Target, a universal stress protein from a Nitrospirota bacterium: MKVLCCVDETKGSLKVVDILGKIFKDHPPEKLYLLYVEKIEGPSVMDDLLLSESEMKTLKESLEGTEHKEVLDRKANKVIAFFQDKFKEKGLSETEPVIKMGHPAEEILRASEELSVDLIVMGSRGSRTHGLFIGSVSREVVNQAKVSVLVAR

Starting binder, a nanobody (VHH): DVQLVESGGGSVQAGGSLRLSCAASGRTSSIAPMAWFRQAPGKEREFVVAIKLNDGSASYADSVKGRFTISVDNAKDTVYLQMNSLKPEDTAVYYCAALALNESLGVLYLYWGLGTQVTVSS

Predicted starting complex, target first:
Amino acid sequence: MKVLCCVDETKGSLKVVDILGKIFKDHPPEKLYLLYVEKIEGPSVMDDLLLSESEMKTLKESLEGTEHKEVLDRKANKVIAFFQDKFKEKGLSETEPVIKMGHPAEEILRASEELSVDLIVMGSRGSRTHGLFIGSVSREVVNQAKVSVLVAR
Amino acid sequence: DVQLVESGGGSVQAGGSLRLSCAASGRTSSIAPMAWFRQAPGKEREFVVAIKLNDGSASYADSVKGRFTISVDNAKDTVYLQMNSLKPEDTAVYYCAALALNESLGVLYLYWGLGTQVTVSS
Repeated sequence: MKVLCCVDETKGSLKVVDILGKIFKDHPPEKLYLLYVEKIEGPSVMDDLLLSESEMKTLKESLEGTEHKEVLDRKANKVIAFFQDKFKEKGLSETEPVIKMGHPAEEILRASEELSVDLIVMGSRGSRTHGLFIGSVSREVVNQAKVSVLVAR
Repeated sequence: DVQLVESGGGSVQAGGSLRLSCAASGRTSSIAPMAWFRQAPGKEREFVVAIKLNDGSASYADSVKGRFTISVDNAKDTVYLQMNSLKPEDTAVYYCAALALNESLGVLYLYWGLGTQVTVSS
């Protein structure tokens, strides 16, 4: 079983470690990918979801070698390293980091297809409303994924 | 926050020239690349050119190489697009875009201008 585990800086990502540690105790997955998405958000008048894959790729390539990209990569690597250590504490020491850049739901869905995963795992985004609220990223992934999605609470 | 304002659009005969400007304001030190895109009626938006503000290196779409030149005036936080040897197929709305980093949030923001019309007549 190939698993795409989506992590970020929120407490919900820790619940993902706990659940996966229980599910895969003694039977590690074939692959455990740790995905961190370096977020692009767009407050412009145009919906940034209308950018083509090639347009977004060109903008991302313009960041390569810049100090701005280095800042983003340092943050991504710190978060991934933290969760690799947490998974290792659960006996899941074989994790493969994946860093993407873009809109989180789109990059999660794209990565799930590119890596041919069987399961997407993500935390619930904030539960300010008594744990009944699923964040917009996890809701969009659940609605559009072509594979099973586990949302840890 | 960053705001982008395009100007310099207009009508010109084929073979003519126009110079577009994109003035950035707000937290302009956070901008890494700036770019121009264009969209003709009934077509997908296409990449024209991007420039890295840290070293001035630029990357052009094949369709405009040798005809268009991007430049930057750091004193005015303004990027220019010099468009020479214009063709009717260059007719489009031209949009300025920028990626800006919010370091405290670790998030890139994509900003767009409202666009400027370029019309090239035969």

The site comprised a target strand (Lys39 to Glu41), helical residues from Glu55 to Lys75, and neighbouring loops. The binder met it through its CDR loops and part of its framework. Numbering is sequential along each chain and follows no antibody scheme. All structures and outcomes here are model predictions, plausible but untested by experiment. Each design was made from the baseline, the best binder up to that point.

## Design 1: position 107

Introduced into the starting binder, V107T produced no net change in predicted binding and was not kept. Like valine, threonine at this CDR3 position lay against target Lys39 and Glu41. The two have similar shapes, and these polar neighbours apparently tolerated the hydroxyl.

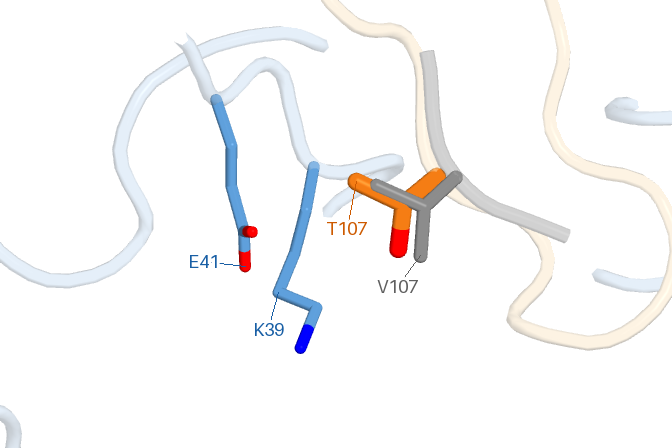
V107T beside target Lys39 and Glu41, with the old side chain gray, the new one orange and target residues blue. These views use one predicted model apiece and draw its polar contacts as dashes; the discussion ignores those that don't recur across predictions.

## Design 2: positions 29 and 106

For S29N+G106Y, the binding prediction improved, and this became the baseline. CDR1 residue 29 only grazed target His68 before and after. In CDR3, Gly106 had skimmed target Leu72 and Lys75, whereas tyrosine packed against Val71 and Lys75. The added ring was the likelier cause, although the replacements were not separated.

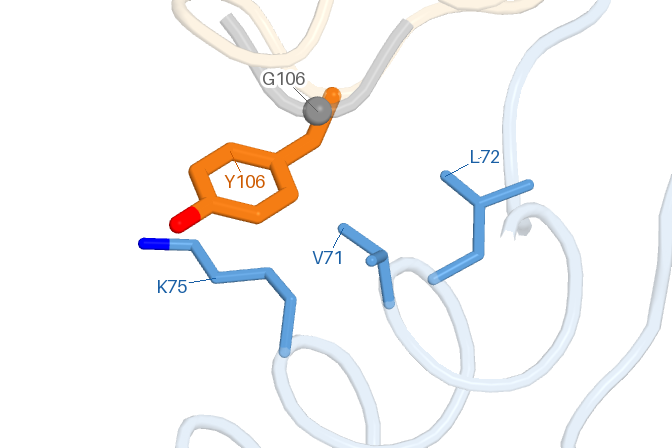
G106Y with target Val71, Leu72 and Lys75.

## Design 3: position 106

The Y106S variant looked like a worse binder than the baseline in the model and was dropped. Serine hydrogen-bonded to target Lys75 but gave up the ring's packing on Val71 and Lys75, suggesting that covering this helix surface mattered more than a polar bond.

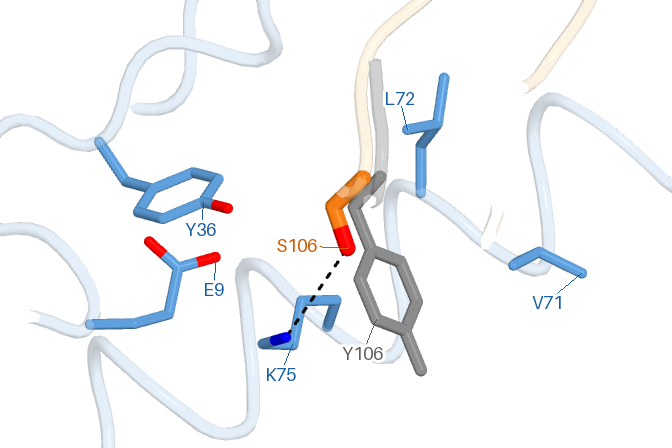
Y106S with target Val71, Leu72 and Lys75.

## Design 4: position 108

Predicted affinity for L108R was severely compromised, and the variant was rejected. CDR3 Leu108 had formed backbone hydrogen bonds with target Lys39 and Glu41 while nestling among Ile40, Leu63, Leu72 and Met101. Arginine yielded no reliable binding pose, probably because its charge was ill suited to this hydrophobic pocket.

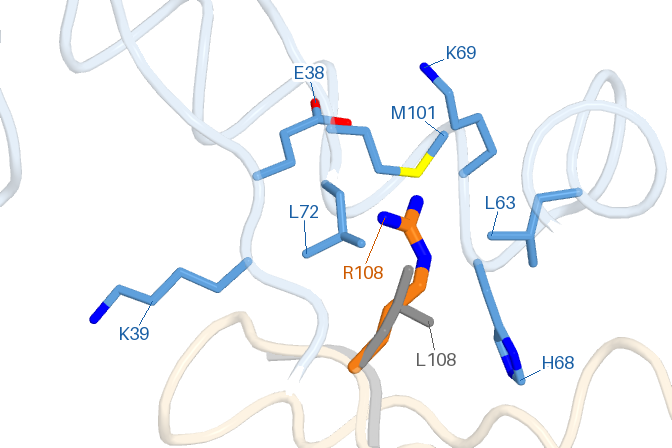
L108R with target Lys39, Leu63, Leu72 and Met101.

## Design 5: position 109

With Y109K, the binder was expected to bind about as tightly, so the baseline stood. CDR3 Tyr109 had rested on target Glu41 and Pro43. Lysine lost the proline contact but added a salt bridge to Glu41, and the two effects may have cancelled.

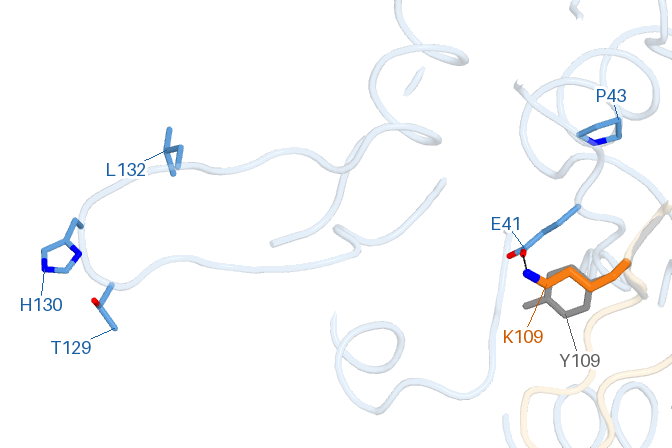
Y109K with target Glu41 and Pro43.

## Design 6: positions 109 and 111

Under Y109R+Y111W, computed affinity held steady, and neither replacement was adopted. Arg109 traded tyrosine's packing for a salt bridge to target Glu41, but also approached the like charge of target Arg128. Trp111 lay on target Pro43 as tyrosine had, so the larger ring found no new partner.

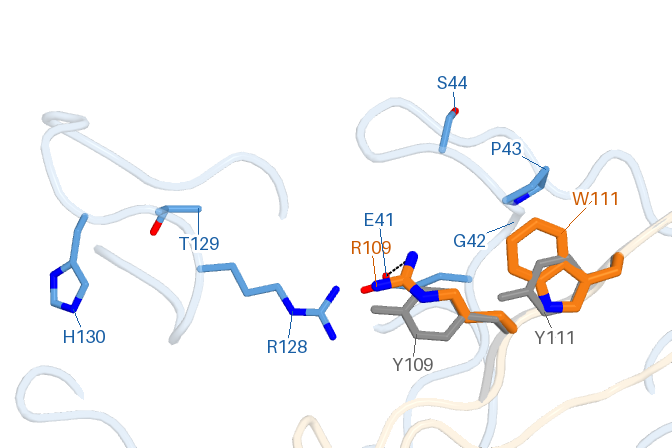
Y109R+Y111W with target Glu41, Pro43 and Arg128.

## Design 7: position 106

Introduced into the baseline, Y106E produced a loss in predicted binding and was discarded. Glutamate kept contact with target Lys75 and formed a salt bridge to it, but no longer reached Val71. Binder Leu105 moved into contact with Val71, yet neither gain appeared to make up for the ring.

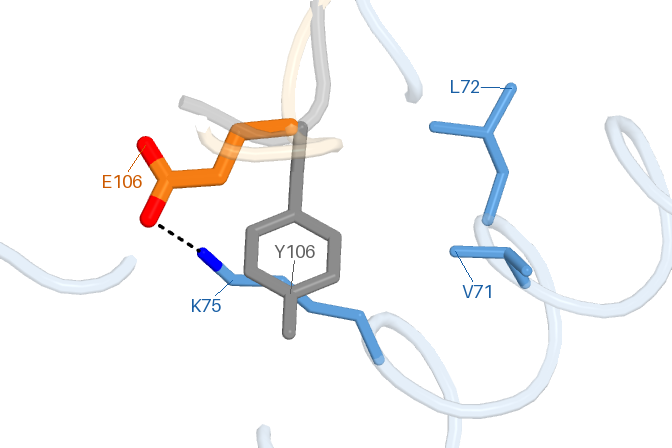
Y106E with target Val71, Leu72 and Lys75.

## Design 8: positions 33 and 109

The binding prediction for P33V+Y109F was improved, and both replacements entered the baseline. CDR1 Val33 covered target Ser62 and Leu63 as proline had, while Phe109 added Gly42 to tyrosine's contacts with Glu41 and Pro43. Binder Lys52 gained packing on target Thr66, and binder Ser30 lost its backbone hydrogen bond to His68. A subtle reseating of the loops may have helped, but neither replacement could be credited alone.

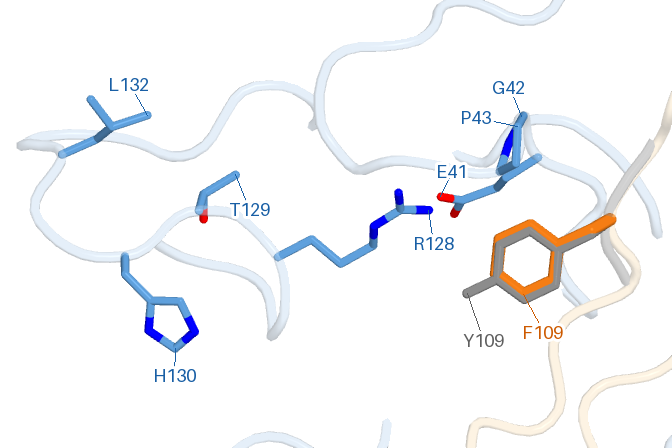
Y109F with target Glu41, Gly42 and Pro43.

## Design 9: position 110

The modelled L110D variant looked like a far worse binder and was rejected. CDR3 Leu110 had paired its backbone with target Glu41 and packed against Leu49, Leu51 and Leu59. No credible pose emerged with aspartate, likely reflecting the cost of placing a short, charged side chain among leucines.

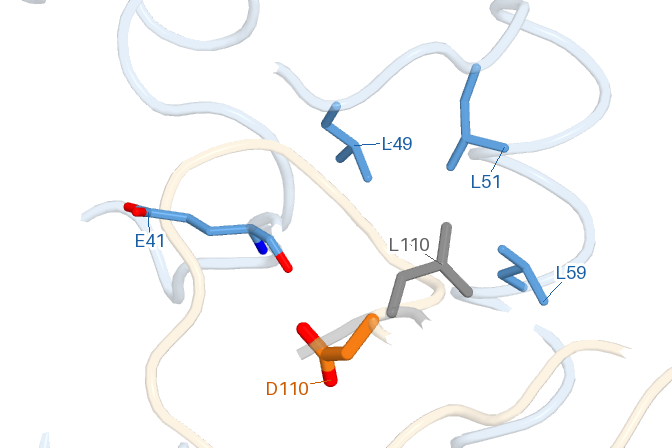
L110D, laid onto the baseline's pose, with target Glu41, Leu49, Leu51 and Leu59.

## Design 10: position 101

Predicted affinity for L101G was heavily compromised, so leucine stayed. This CDR3 side chain had covered target His68, Val71 and Leu72, whereas glycine only brushed His68. Binder Leu108 also lost contact with target Met101, although binder Ser30 regained its bond to His68. Removing the side chain probably left a hydrophobic gap and loosened the loop.

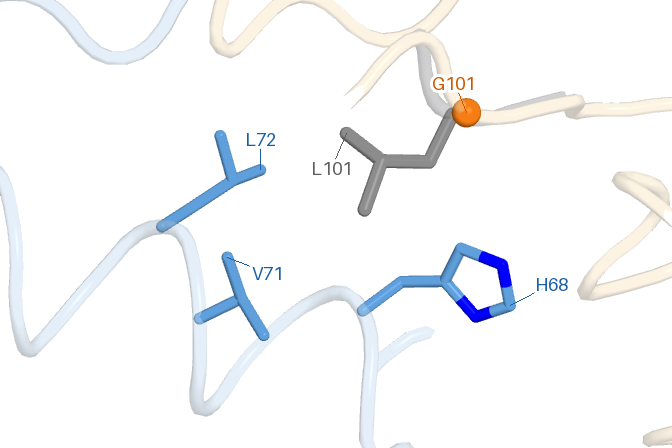
L101G with target His68, Val71 and Leu72.

## Design 11: positions 33 and 106

With V33G+Y106T, the binder was expected to bind much less tightly, and the pair was dropped. Gly33 lost valine's hold on target Ser62 and Leu63. Thr106 retained Lys75 but not Val71, which binder Leu105 contacted instead. Both replacements removed packing, so either or both could have caused the loss.

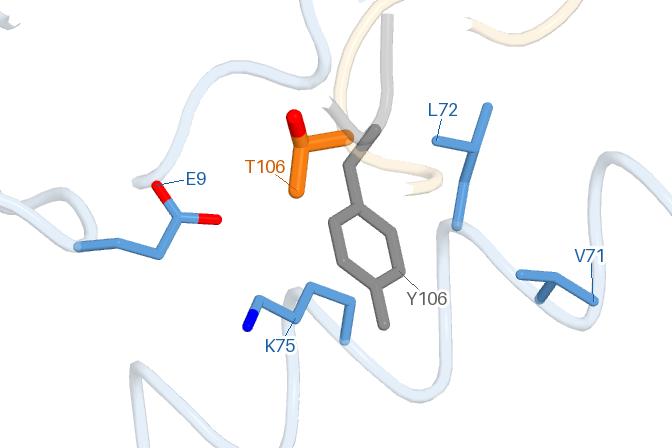
Y106T with target Val71, Leu72 and Lys75.

## Design 12: position 106

Under Y106Q, computed affinity went down sharply, and tyrosine was retained. Glutamine made only glancing contacts with target Glu9, Lys39, Leu72 and Lys75. The flexible, polar side chain apparently could not reproduce the ring's fit against Val71 and Lys75.

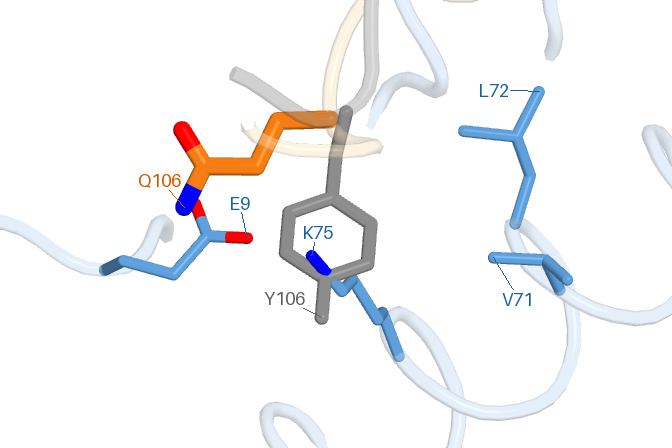
Y106Q with target Glu9, Val71, Leu72 and Lys75.

## Design 13: positions 32 and 99

Introduced into the baseline, A32Y+L99I produced a large loss in predicted binding and was rejected. CDR1 Ala32 had sat against target His68, and CDR3 Leu99 against Leu59 and Leu63. The variant had no dependable pose. Tyrosine may have been too bulky, or isoleucine's branching may have spoiled the fit, but the pair did not distinguish these explanations.

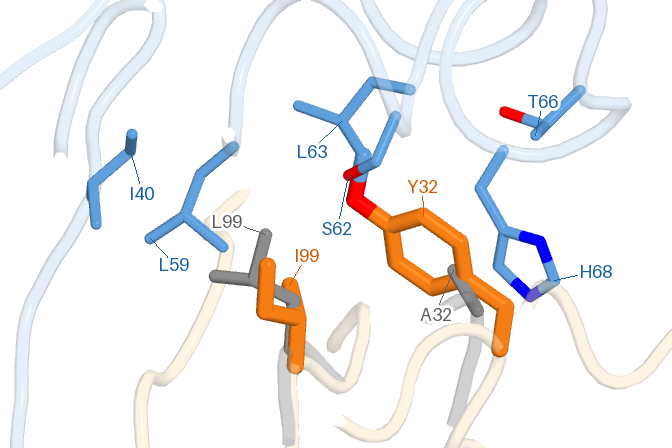
A32Y+L99I with target Leu59, Leu63 and His68.

## Design 14: positions 32 and 52

For A32N+K52S, the binding prediction was greatly weakened, and the baseline stood. Asn32 kept target His68 and added Leu63. In CDR2, Ser52 lost lysine's hydrogen bond to the target Glu64 backbone and its packing on Thr66, merely skimming Ser62 and Thr66. Binder Leu110 also lost target Leu59. Serine's short reach was a plausible cause, though crowding by asparagine could not be excluded.

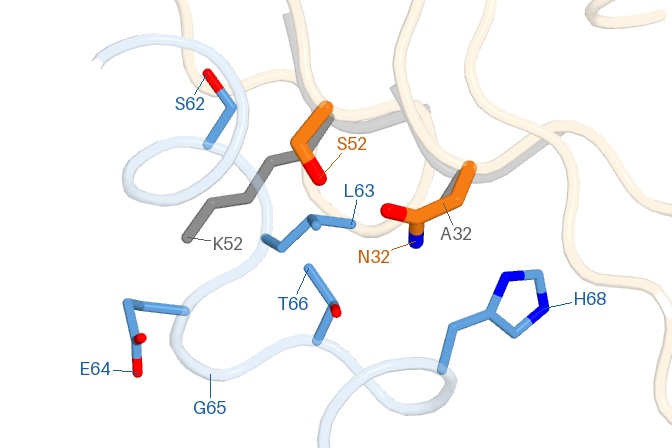
A32N+K52S with target Leu63, Glu64, Thr66 and His68.

## Design 15: position 53

The L53W variant looked like a better binder in the model and became the baseline. Neither leucine nor tryptophan at this CDR2 position touched the target consistently, so contacts did not explain the gain.

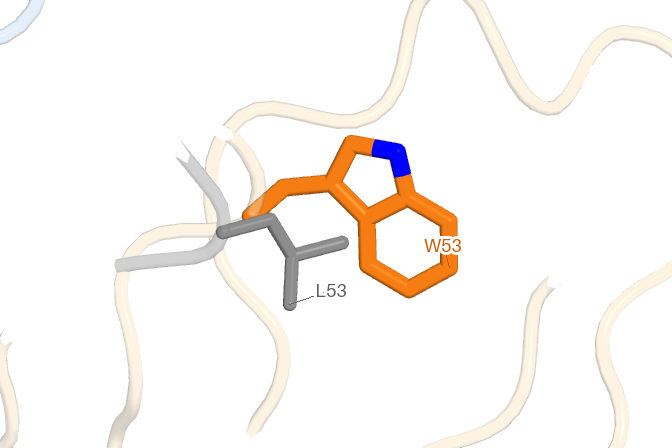
L53W, with no target residue close enough to be drawn.

## Design 16: position 52

Predicted affinity for K52Y was compromised, and lysine stayed. Tyrosine kept target Thr66 and both packed against and hydrogen-bonded to His68, but lost the bond to the Glu64 backbone. Binder Leu99 and Leu108 also lost contact with target Leu63, suggesting that the new interactions came at the expense of the hydrophobic core.

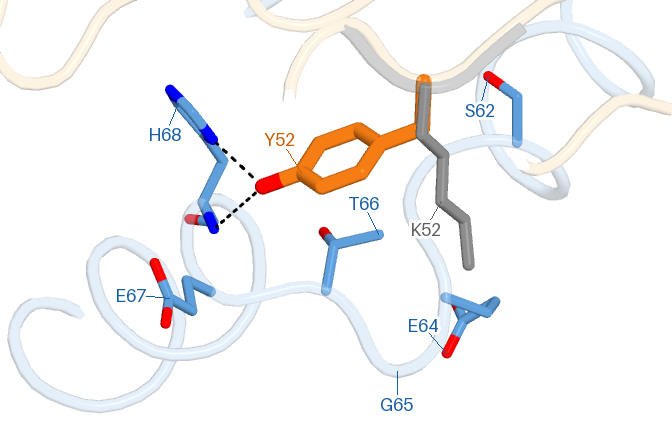
K52Y with target Glu64, Thr66 and His68.

## Design 17: position 52

With K52H, the binder was expected to bind just as tightly, and the baseline was unchanged. Histidine preserved the hydrogen bond to the target Glu64 backbone and the packing on Thr66, adding a bond to the Ser62 backbone and contact with Gly65. Reaching the Glu64 backbone therefore seemed more important than lysine itself.

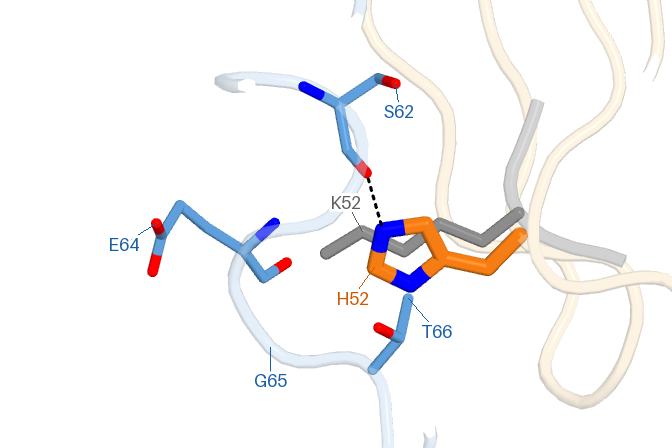
K52H with target Ser62, Glu64, Gly65 and Thr66.

## Design 18: position 106

Under Y106V, computed affinity fell steeply, and the replacement was discarded. Tyrosine in this baseline spanned target Val71, Leu72 and Lys75, whereas valine reached only Leu72 and Lys75. Hydrophobicity alone appeared insufficient: like the polar replacements, valine left Val71 out of reach.

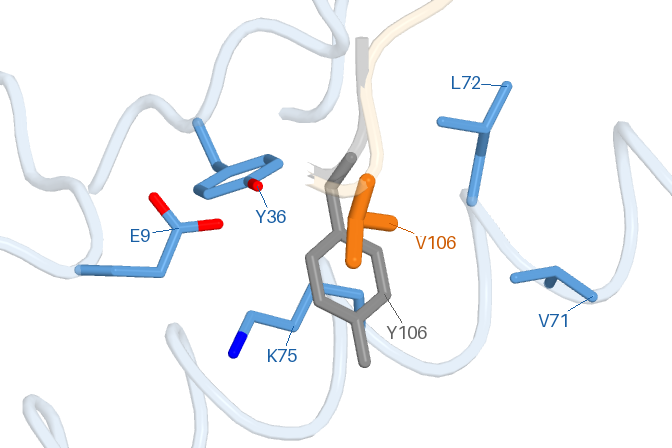
Y106V with target Val71, Leu72 and Lys75.

## Final design and target preferences

The best design carried S29N+P33V+L53W+G106Y+Y109F. It had a confidently modelled interface and was predicted to bind far better than the starting nanobody.

Final sequence: DVQLVESGGGSVQAGGSLRLSCAASGRTNSIAVMAWFRQAPGKEREFVVAIKWNDGSASYADSVKGRFTISVDNAKDTVYLQMNSLKPEDTAVYYCAALALNESLYVLFLYWGLGTQVTVSS

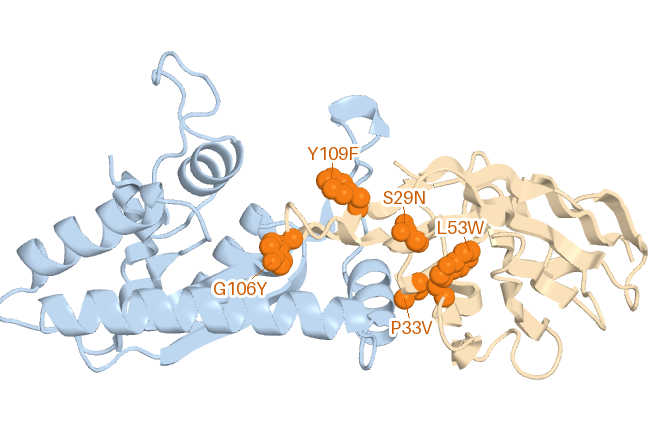
The final complex, with the target pale blue, the binder pale orange and side chains that differ from the start as orange spheres.

The predictions favored a hydrophobic CDR3 whose backbone paired with target Lys39 and Glu41. Binder Leu108 filled the pocket of Ile40, Leu63, Leu72 and Met101, Leu110 met Leu51 and Leu59, and Leu101 covered His68, Val71 and Leu72. Position 106 favored tyrosine, whose ring spanned target Val71 to Lys75. Position 52 favored lysine or histidine, each able to bond to the target Glu64 backbone.

Binder Ala32, Val33 and Leu99 also lined the interface, though they were varied only in pairs. Framework Phe37, Arg45 and Phe47 met the target helix at Glu55, Thr58 and Leu59 and went untested. Positions 107, 109 and 111 were more permissive, and Trp53 was favored without a direct contact.

The predictions argued against placing charge at binder positions 108 and 110, removing the side chain at 101, putting tyrosine at 52, and using smaller, non-aromatic residues at 106. New salt bridges brought no predicted gain where they replaced aromatic packing.